# A nanobody against a Microbacterium excisionase family protein

This site on the excisionase family DNA binding protein from Microbacterium posed a mixed chemical problem. A short strand offered backbone hydrogen bonds and hydrophobic side chains, but acidic and basic residues surrounded it. A binder had to cover the greasy center while accommodating both kinds of charge.

Target sequence: MTNTSTGKANADERRLLTPAEVAAKLGVTENALAIWRYYRRGPNFFKLGRAVRYDALEVEQFKEDNAQICRHDIRNLRRR

Starting nanobody: QVQLQESGGGLVQAGGSLRLSCAASGRTSSLKAMGWFRQAPGKEREFVATVLLRHDETVYADFVKGRFTLSRDNAKNMVYLQMNSLKPEDTAVYYCGAAGRGSDVERPEDVDYWGQGTQVTVSS

Numbering runs sequentially along each chain, with no antibody scheme. All structures and outcomes were computed, and none was measured. Each design was compared with the baseline, the best design up to that point. Mutations are always in the binder.

## The hydrophobic patch and its rim

The first design was Leu52Tyr+Arg101Ser. In CDR2, Leu52 had rested against target Leu16, Phe46 and Leu48, while Arg101 in CDR3 lay near the like charge of target Arg40. It ranked far lower, with no reliable binding geometry. Tyrosine may have crowded the patch, though neither mutation was tested alone.

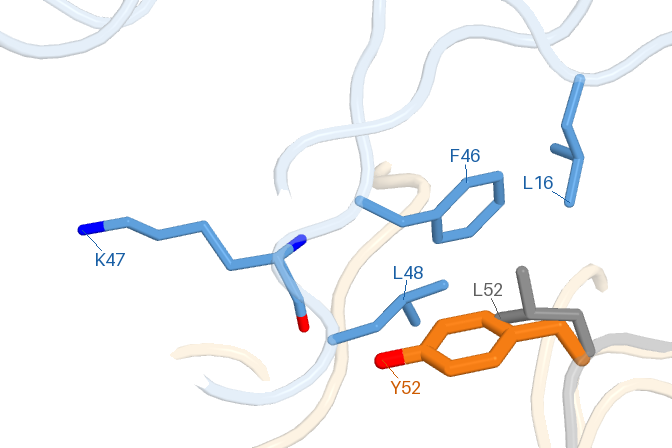
Leu52Tyr overlaid on the earlier pose near target Leu16, Phe46, Lys47 and Leu48, with the old side chain gray, the new one orange and target residues blue. Throughout, dashed lines are the polar contacts of just the one model drawn; the description keeps to bonds found in a majority of the models.

Lys32Arg changed a CDR1 residue that lay against target Phe46 and formed a salt bridge with Glu58. The predicted effect was neutral. Arginine kept both interactions, suggesting that either long, positive side chain could serve. Small contact shifts at binder His55 and Arg101 brought no net gain.

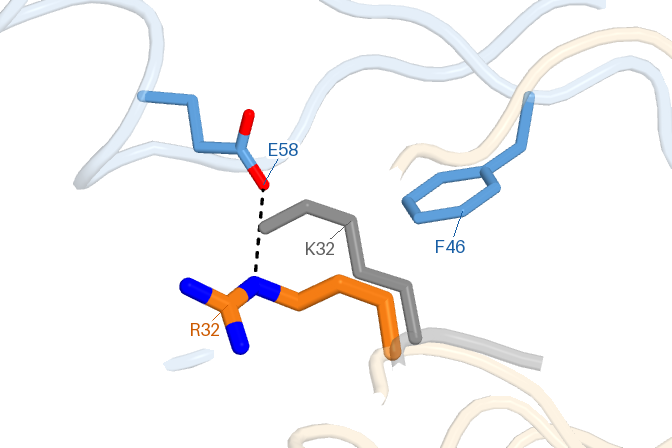
Lys32Arg beside target Phe46 and Glu58.

Asp104Leu replaced a CDR3 residue that leaned on target Lys47. The calculation strongly disfavored it and could not place the binder with confidence. Aspartate may have complemented the lysine's charge or supported the loop's shape in a way leucine could not.

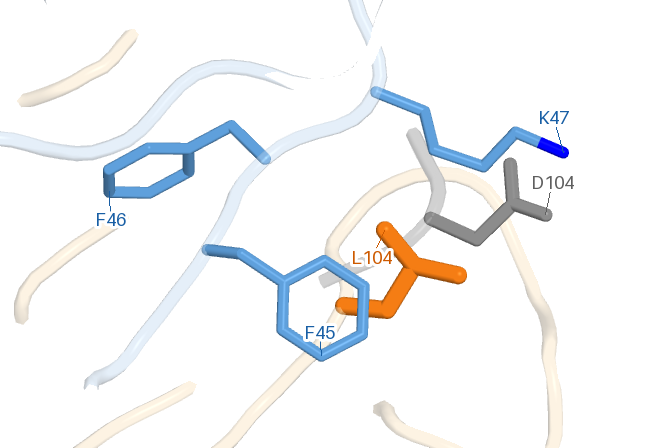
Asp104Leu with target Phe45, Phe46 and Lys47.

Leu52Glu+Arg54Tyr+Gly102Leu+Val105Glu altered the leucine on the patch and three other sites. Arg54 had paired with target Asp55 and touched Leu57, Gly102 had grazed Asn44 through Phe46, and Val105 had contacted Leu48 while bonding backbone to backbone with Lys47. The design scored far below the baseline and lacked a dependable pose. Two carboxylates facing hydrophobic surface were a plausible cause, as was the removal of a salt bridge.

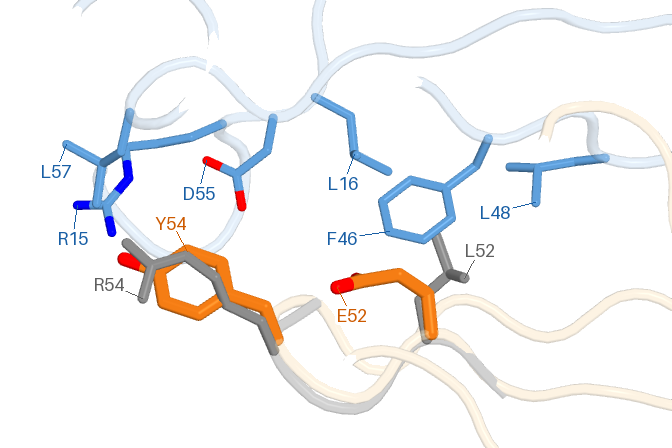
Arg54Tyr and Leu52Glu overlaid on the earlier pose near target Leu16, Phe46, Leu48, Asp55 and Leu57.

In Val59Ile+Gly102Asp+Ser103Asn+Asp104Ala, three consecutive CDR3 residues changed along with Val59, which had touched target Leu48. Ser103 had made backbone hydrogen bonds with target Phe45 and Lys47, between the lightly touching Gly102 and Asp104 on Lys47. The predicted effect was strongly negative, and no clear arrangement emerged. Losing Asp104 may have sufficed, given the leucine result.

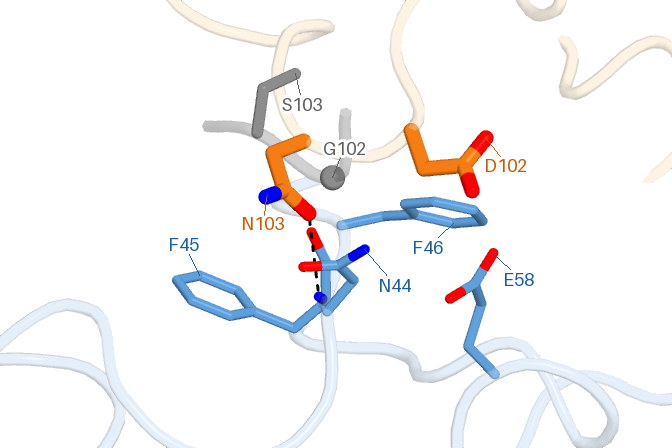
Ser103Asn and Gly102Asp with target Asn44, Phe45, Phe46 and Glu58.

Leu52Ala+Arg54Ile shortened the leucine on the patch and replaced the partner of target Asp55. This pair ranked much lower, leaving the pose uncertain. Alanine would cover less hydrophobic surface and isoleucine cannot form a salt bridge, so either could have been responsible.

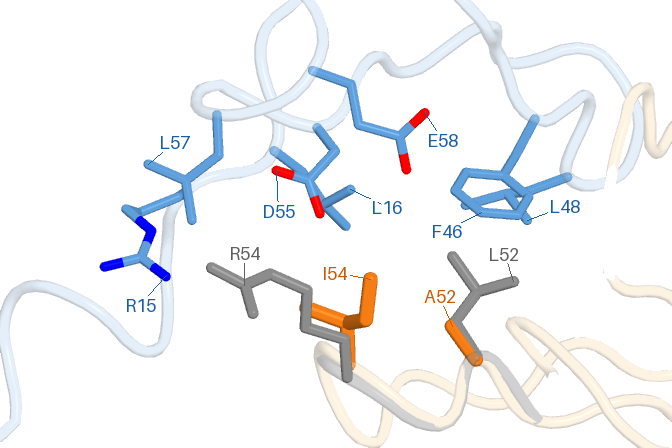
Arg54Ile and Leu52Ala overlaid on the earlier pose near target Leu16, Phe46, Leu48, Asp55 and Leu57.

## CDR3 along the target strand

Ser103Gly removed the side chain from a residue whose backbone bonded to target Phe45 and Lys47. The calculation favored it, and it became the baseline. Both backbone interactions remained. Glycine's small size and conformational freedom may have eased the fit against the strand.

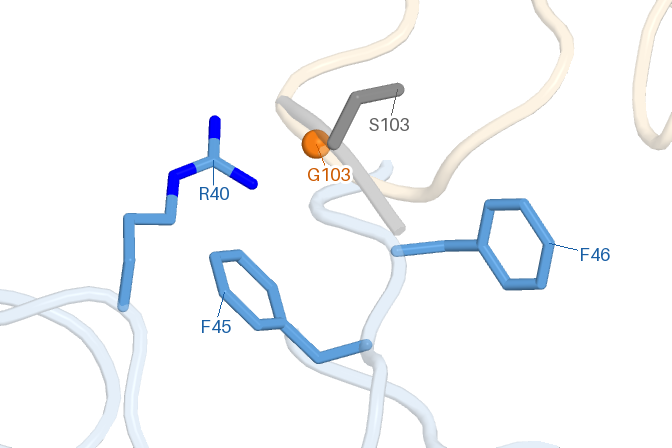
Ser103Gly near target Arg40, Phe45 and Phe46.

Gly102Arg+Gly103Ala+Asp104Ser+Val105Thr rewrote the stretch running along target Phe45 to Leu48, including Gly102, whose backbone now bonded to Asn44. It scored far below the baseline, without a trustworthy pose. Possible causes included crowding at 103, the missing aspartate and a new positive charge near target Arg40.

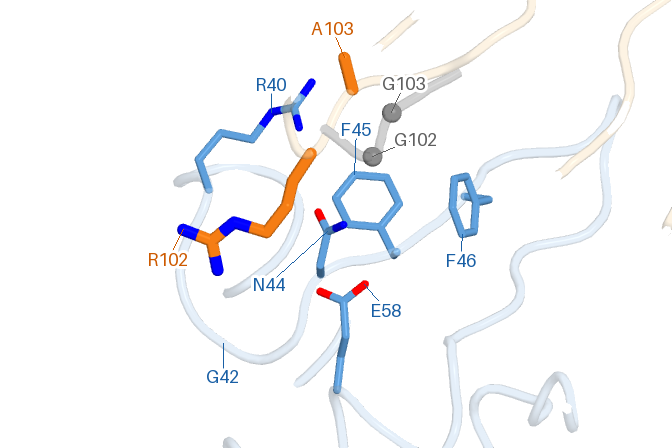
Gly102Arg and Gly103Ala overlaid on the earlier pose near target Arg40, Asn44, Phe45 and Phe46.

Val59Thr+Gly103Leu+Asp104Leu+Glu106Leu changed the contact with target Leu48, two residues along the strand, and Glu106, which had hydrogen-bonded to the backbone of target Gly49. The design was heavily disfavored, and its placement was unresolved. It included Asp104Leu, already damaging alone, so it said little about the other mutations.

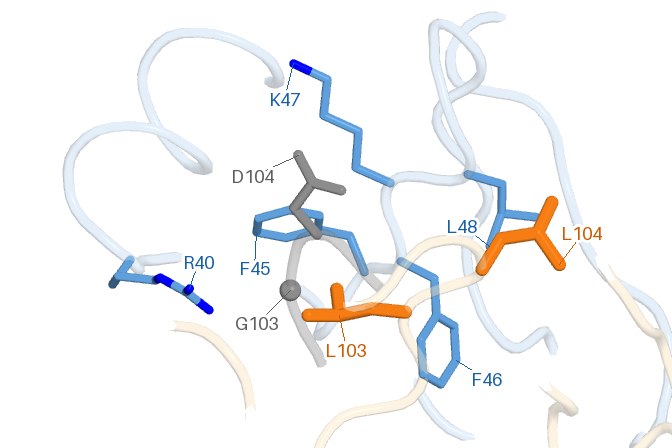
Gly103Leu and Asp104Leu overlaid on the earlier pose near target Arg40 and Phe45 through Leu48.

## Around target Phe46 and Asn44

Ala33Ile+Glu57Leu changed a CDR1 alanine with no consistent target contact and a CDR2 glutamate lying against target Leu16. The design ranked higher and became the baseline. Ile33 reached target Phe46, and binder Lys32 added packing against Glu58, while the new leucine only brushed Leu16 and Leu48. Better coverage of the phenylalanine or removal of a charge beside the patch could explain the gain.

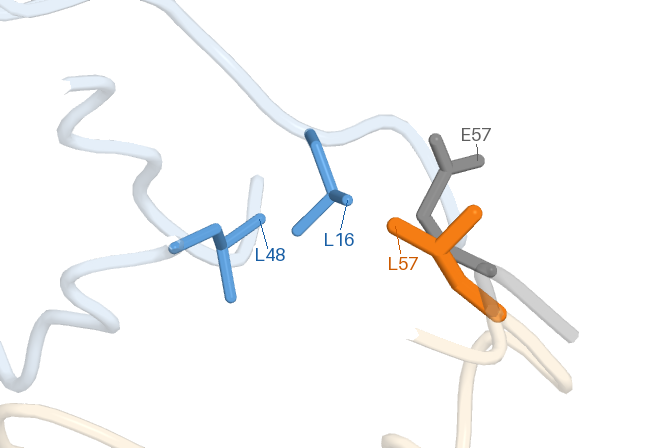
Glu57Leu beside target Leu16 and Leu48.

Ile33Val+Gly102Gln trimmed that contact with target Phe46 and added a side chain where glycine's backbone had bonded to Asn44. The predicted effect was strongly negative. Val33 still touched Phe46, and Gln102 lay against Asn44 and Phe45, bonding to the latter's backbone. Binder Lys32 lost its packing on Glu58, but the contacts did not explain so large a drop.

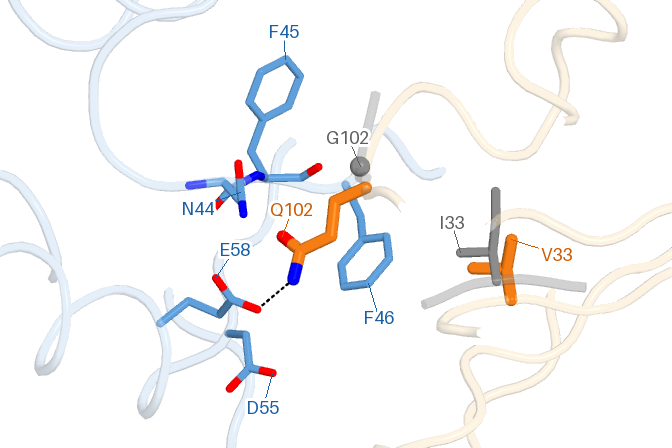
Gly102Gln and Ile33Val with target Asn44, Phe45, Phe46, Asp55 and Glu58.

Ile33Val+Ala99Ile+Gly102Gln+Val111Tyr applied the same pair to the same baseline, together with mutations at two CDR3 positions that had no stable target contact. It scored above the baseline, and all four were carried forward. Gln102 now also touched target Arg40 and hydrogen-bonded to Asn44. Binder Arg101 no longer lay close to Arg40, and Lys32 again lost its extra packing. Ile99 and Tyr111 made no lasting target contact, yet together they reversed the preceding result, perhaps by bracing CDR3 in a shape that suited the glutamine.

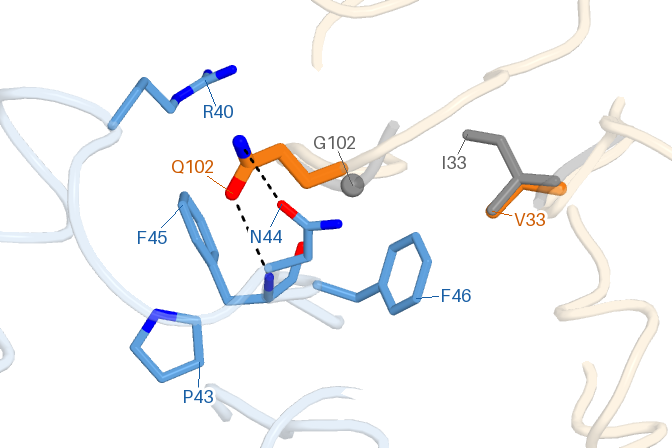
Gly102Gln and Ile33Val with target Arg40 and Pro43 through Phe46.

Arg101Lys exchanged a residue that by now rested on target Asn44. The design ranked level with the baseline, which was retained. Lysine kept the contact, so the guanidinium group appeared unnecessary.

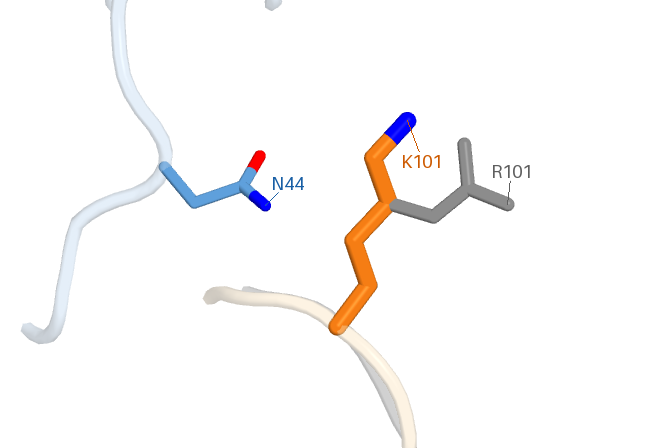
Arg101Lys beside target Asn44.

## CDR3 and the flanking charges

Ile99Ala+Gln102Tyr+Asp104Gly+Tyr111Val reverted the two noncontacting positions, replaced the glutamine touching target Arg40, Asn44 and Phe45, and removed the aspartate on Lys47. The calculation strongly disfavored it and settled on no convincing pose. Lost loop support, lost hydrogen bonds and the absent aspartate were all candidate causes.

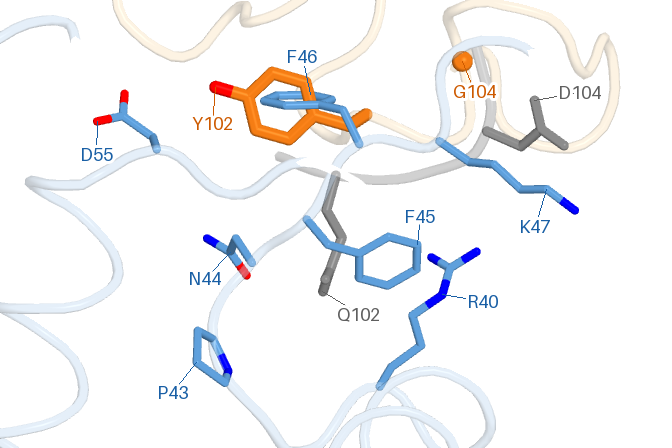
Gln102Tyr and Asp104Gly overlaid on the earlier pose near target Arg40, Asn44, Phe45 and Lys47.

Leu57Arg+Val59Ile+Arg101Lys+Gly103Ala altered two CDR2 residues beside target Leu16 and Leu48, the contact with Asn44, and the glycine paired with the strand. It ranked far lower. Ile59 and Ala103 kept their predecessors' contacts, but Arg57, lying on target Leu16, came close to target Arg53, and Lys101 only skimmed Phe46. Binder Gln102 lost its bond to Asn44, Asp110 its salt bridge to Arg40, and Arg54 its packing on Arg14. Charge repulsion or a loop displaced by alanine seemed likelier causes than Arg101Lys, which had been neutral alone.

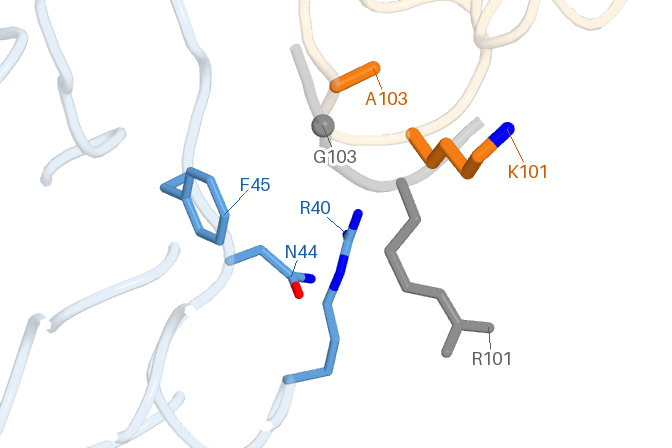
Gly103Ala and Arg101Lys with target Arg40, Asn44 and Phe45.

Val33Asp+Arg54Asn+Gln102Asn+Asp104Gln changed the residues on target Phe46, Asp55, Asn44 and Lys47, respectively. Arg54 had by then also bonded to target Glu13 and Arg14. The predicted effect was large and negative, with no credible pose. A charge against phenylalanine, a missing salt bridge, shorter reach at 102 and a neutral 104 could each have contributed.

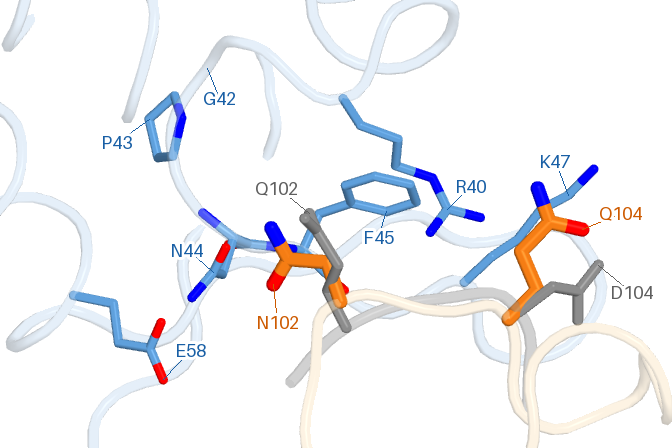
Gln102Asn and Asp104Gln overlaid on the earlier pose near target Arg40, Asn44, Phe45 and Lys47.

## The interface as a whole

The best design carried Ala33Val+Glu57Leu+Ala99Ile+Gly102Gln+Ser103Gly+Val111Tyr. It ranked far higher than the start, and its interface was predicted with confidence.

Final nanobody: QVQLQESGGGLVQAGGSLRLSCAASGRTSSLKVMGWFRQAPGKEREFVATVLLRHDLTVYADFVKGRFTLSRDNAKNMVYLQMNSLKPEDTAVYYCGAIGRQGDVERPEDYDYWGQGTQVTVSS

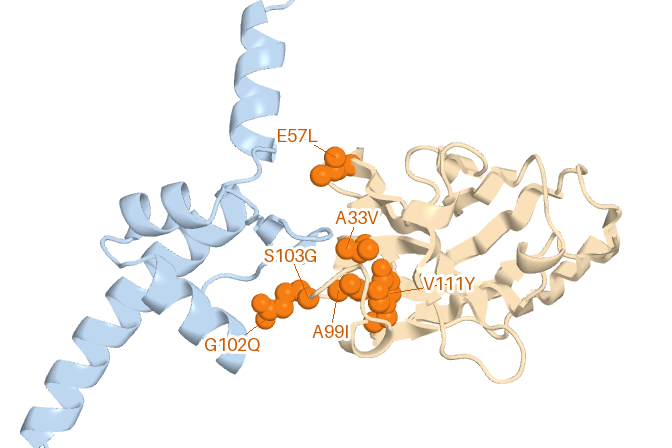
The final complex, with the target pale blue, the binder pale orange and side chains that differ from the start as orange spheres.

The predictions favored aliphatic binder residues at 33, 52, 59 and 105 over target Leu16, Phe46 and Leu48. Along the strand, they favored backbone pairing through 103 and 105, with glycine at 103. Glutamine at 102 suited target Asn44 and Phe45, but was favored only alongside Ile99 and Tyr111.

Around the rim, the favored designs matched charges: binder Lys32 with target Glu58, Arg54 with Asp55, Asp104 beside Lys47, and Asp110 with Arg40. Lysine and arginine were interchangeable at 32 and 101.

The clearest thing to avoid was replacing Asp104: every design that did so ranked far lower, including a single mutation. On weaker evidence from combined mutations, the predictions also argued against replacing Leu52 or Arg54, restoring a side chain at 103, and placing new charges on the hydrophobic patch.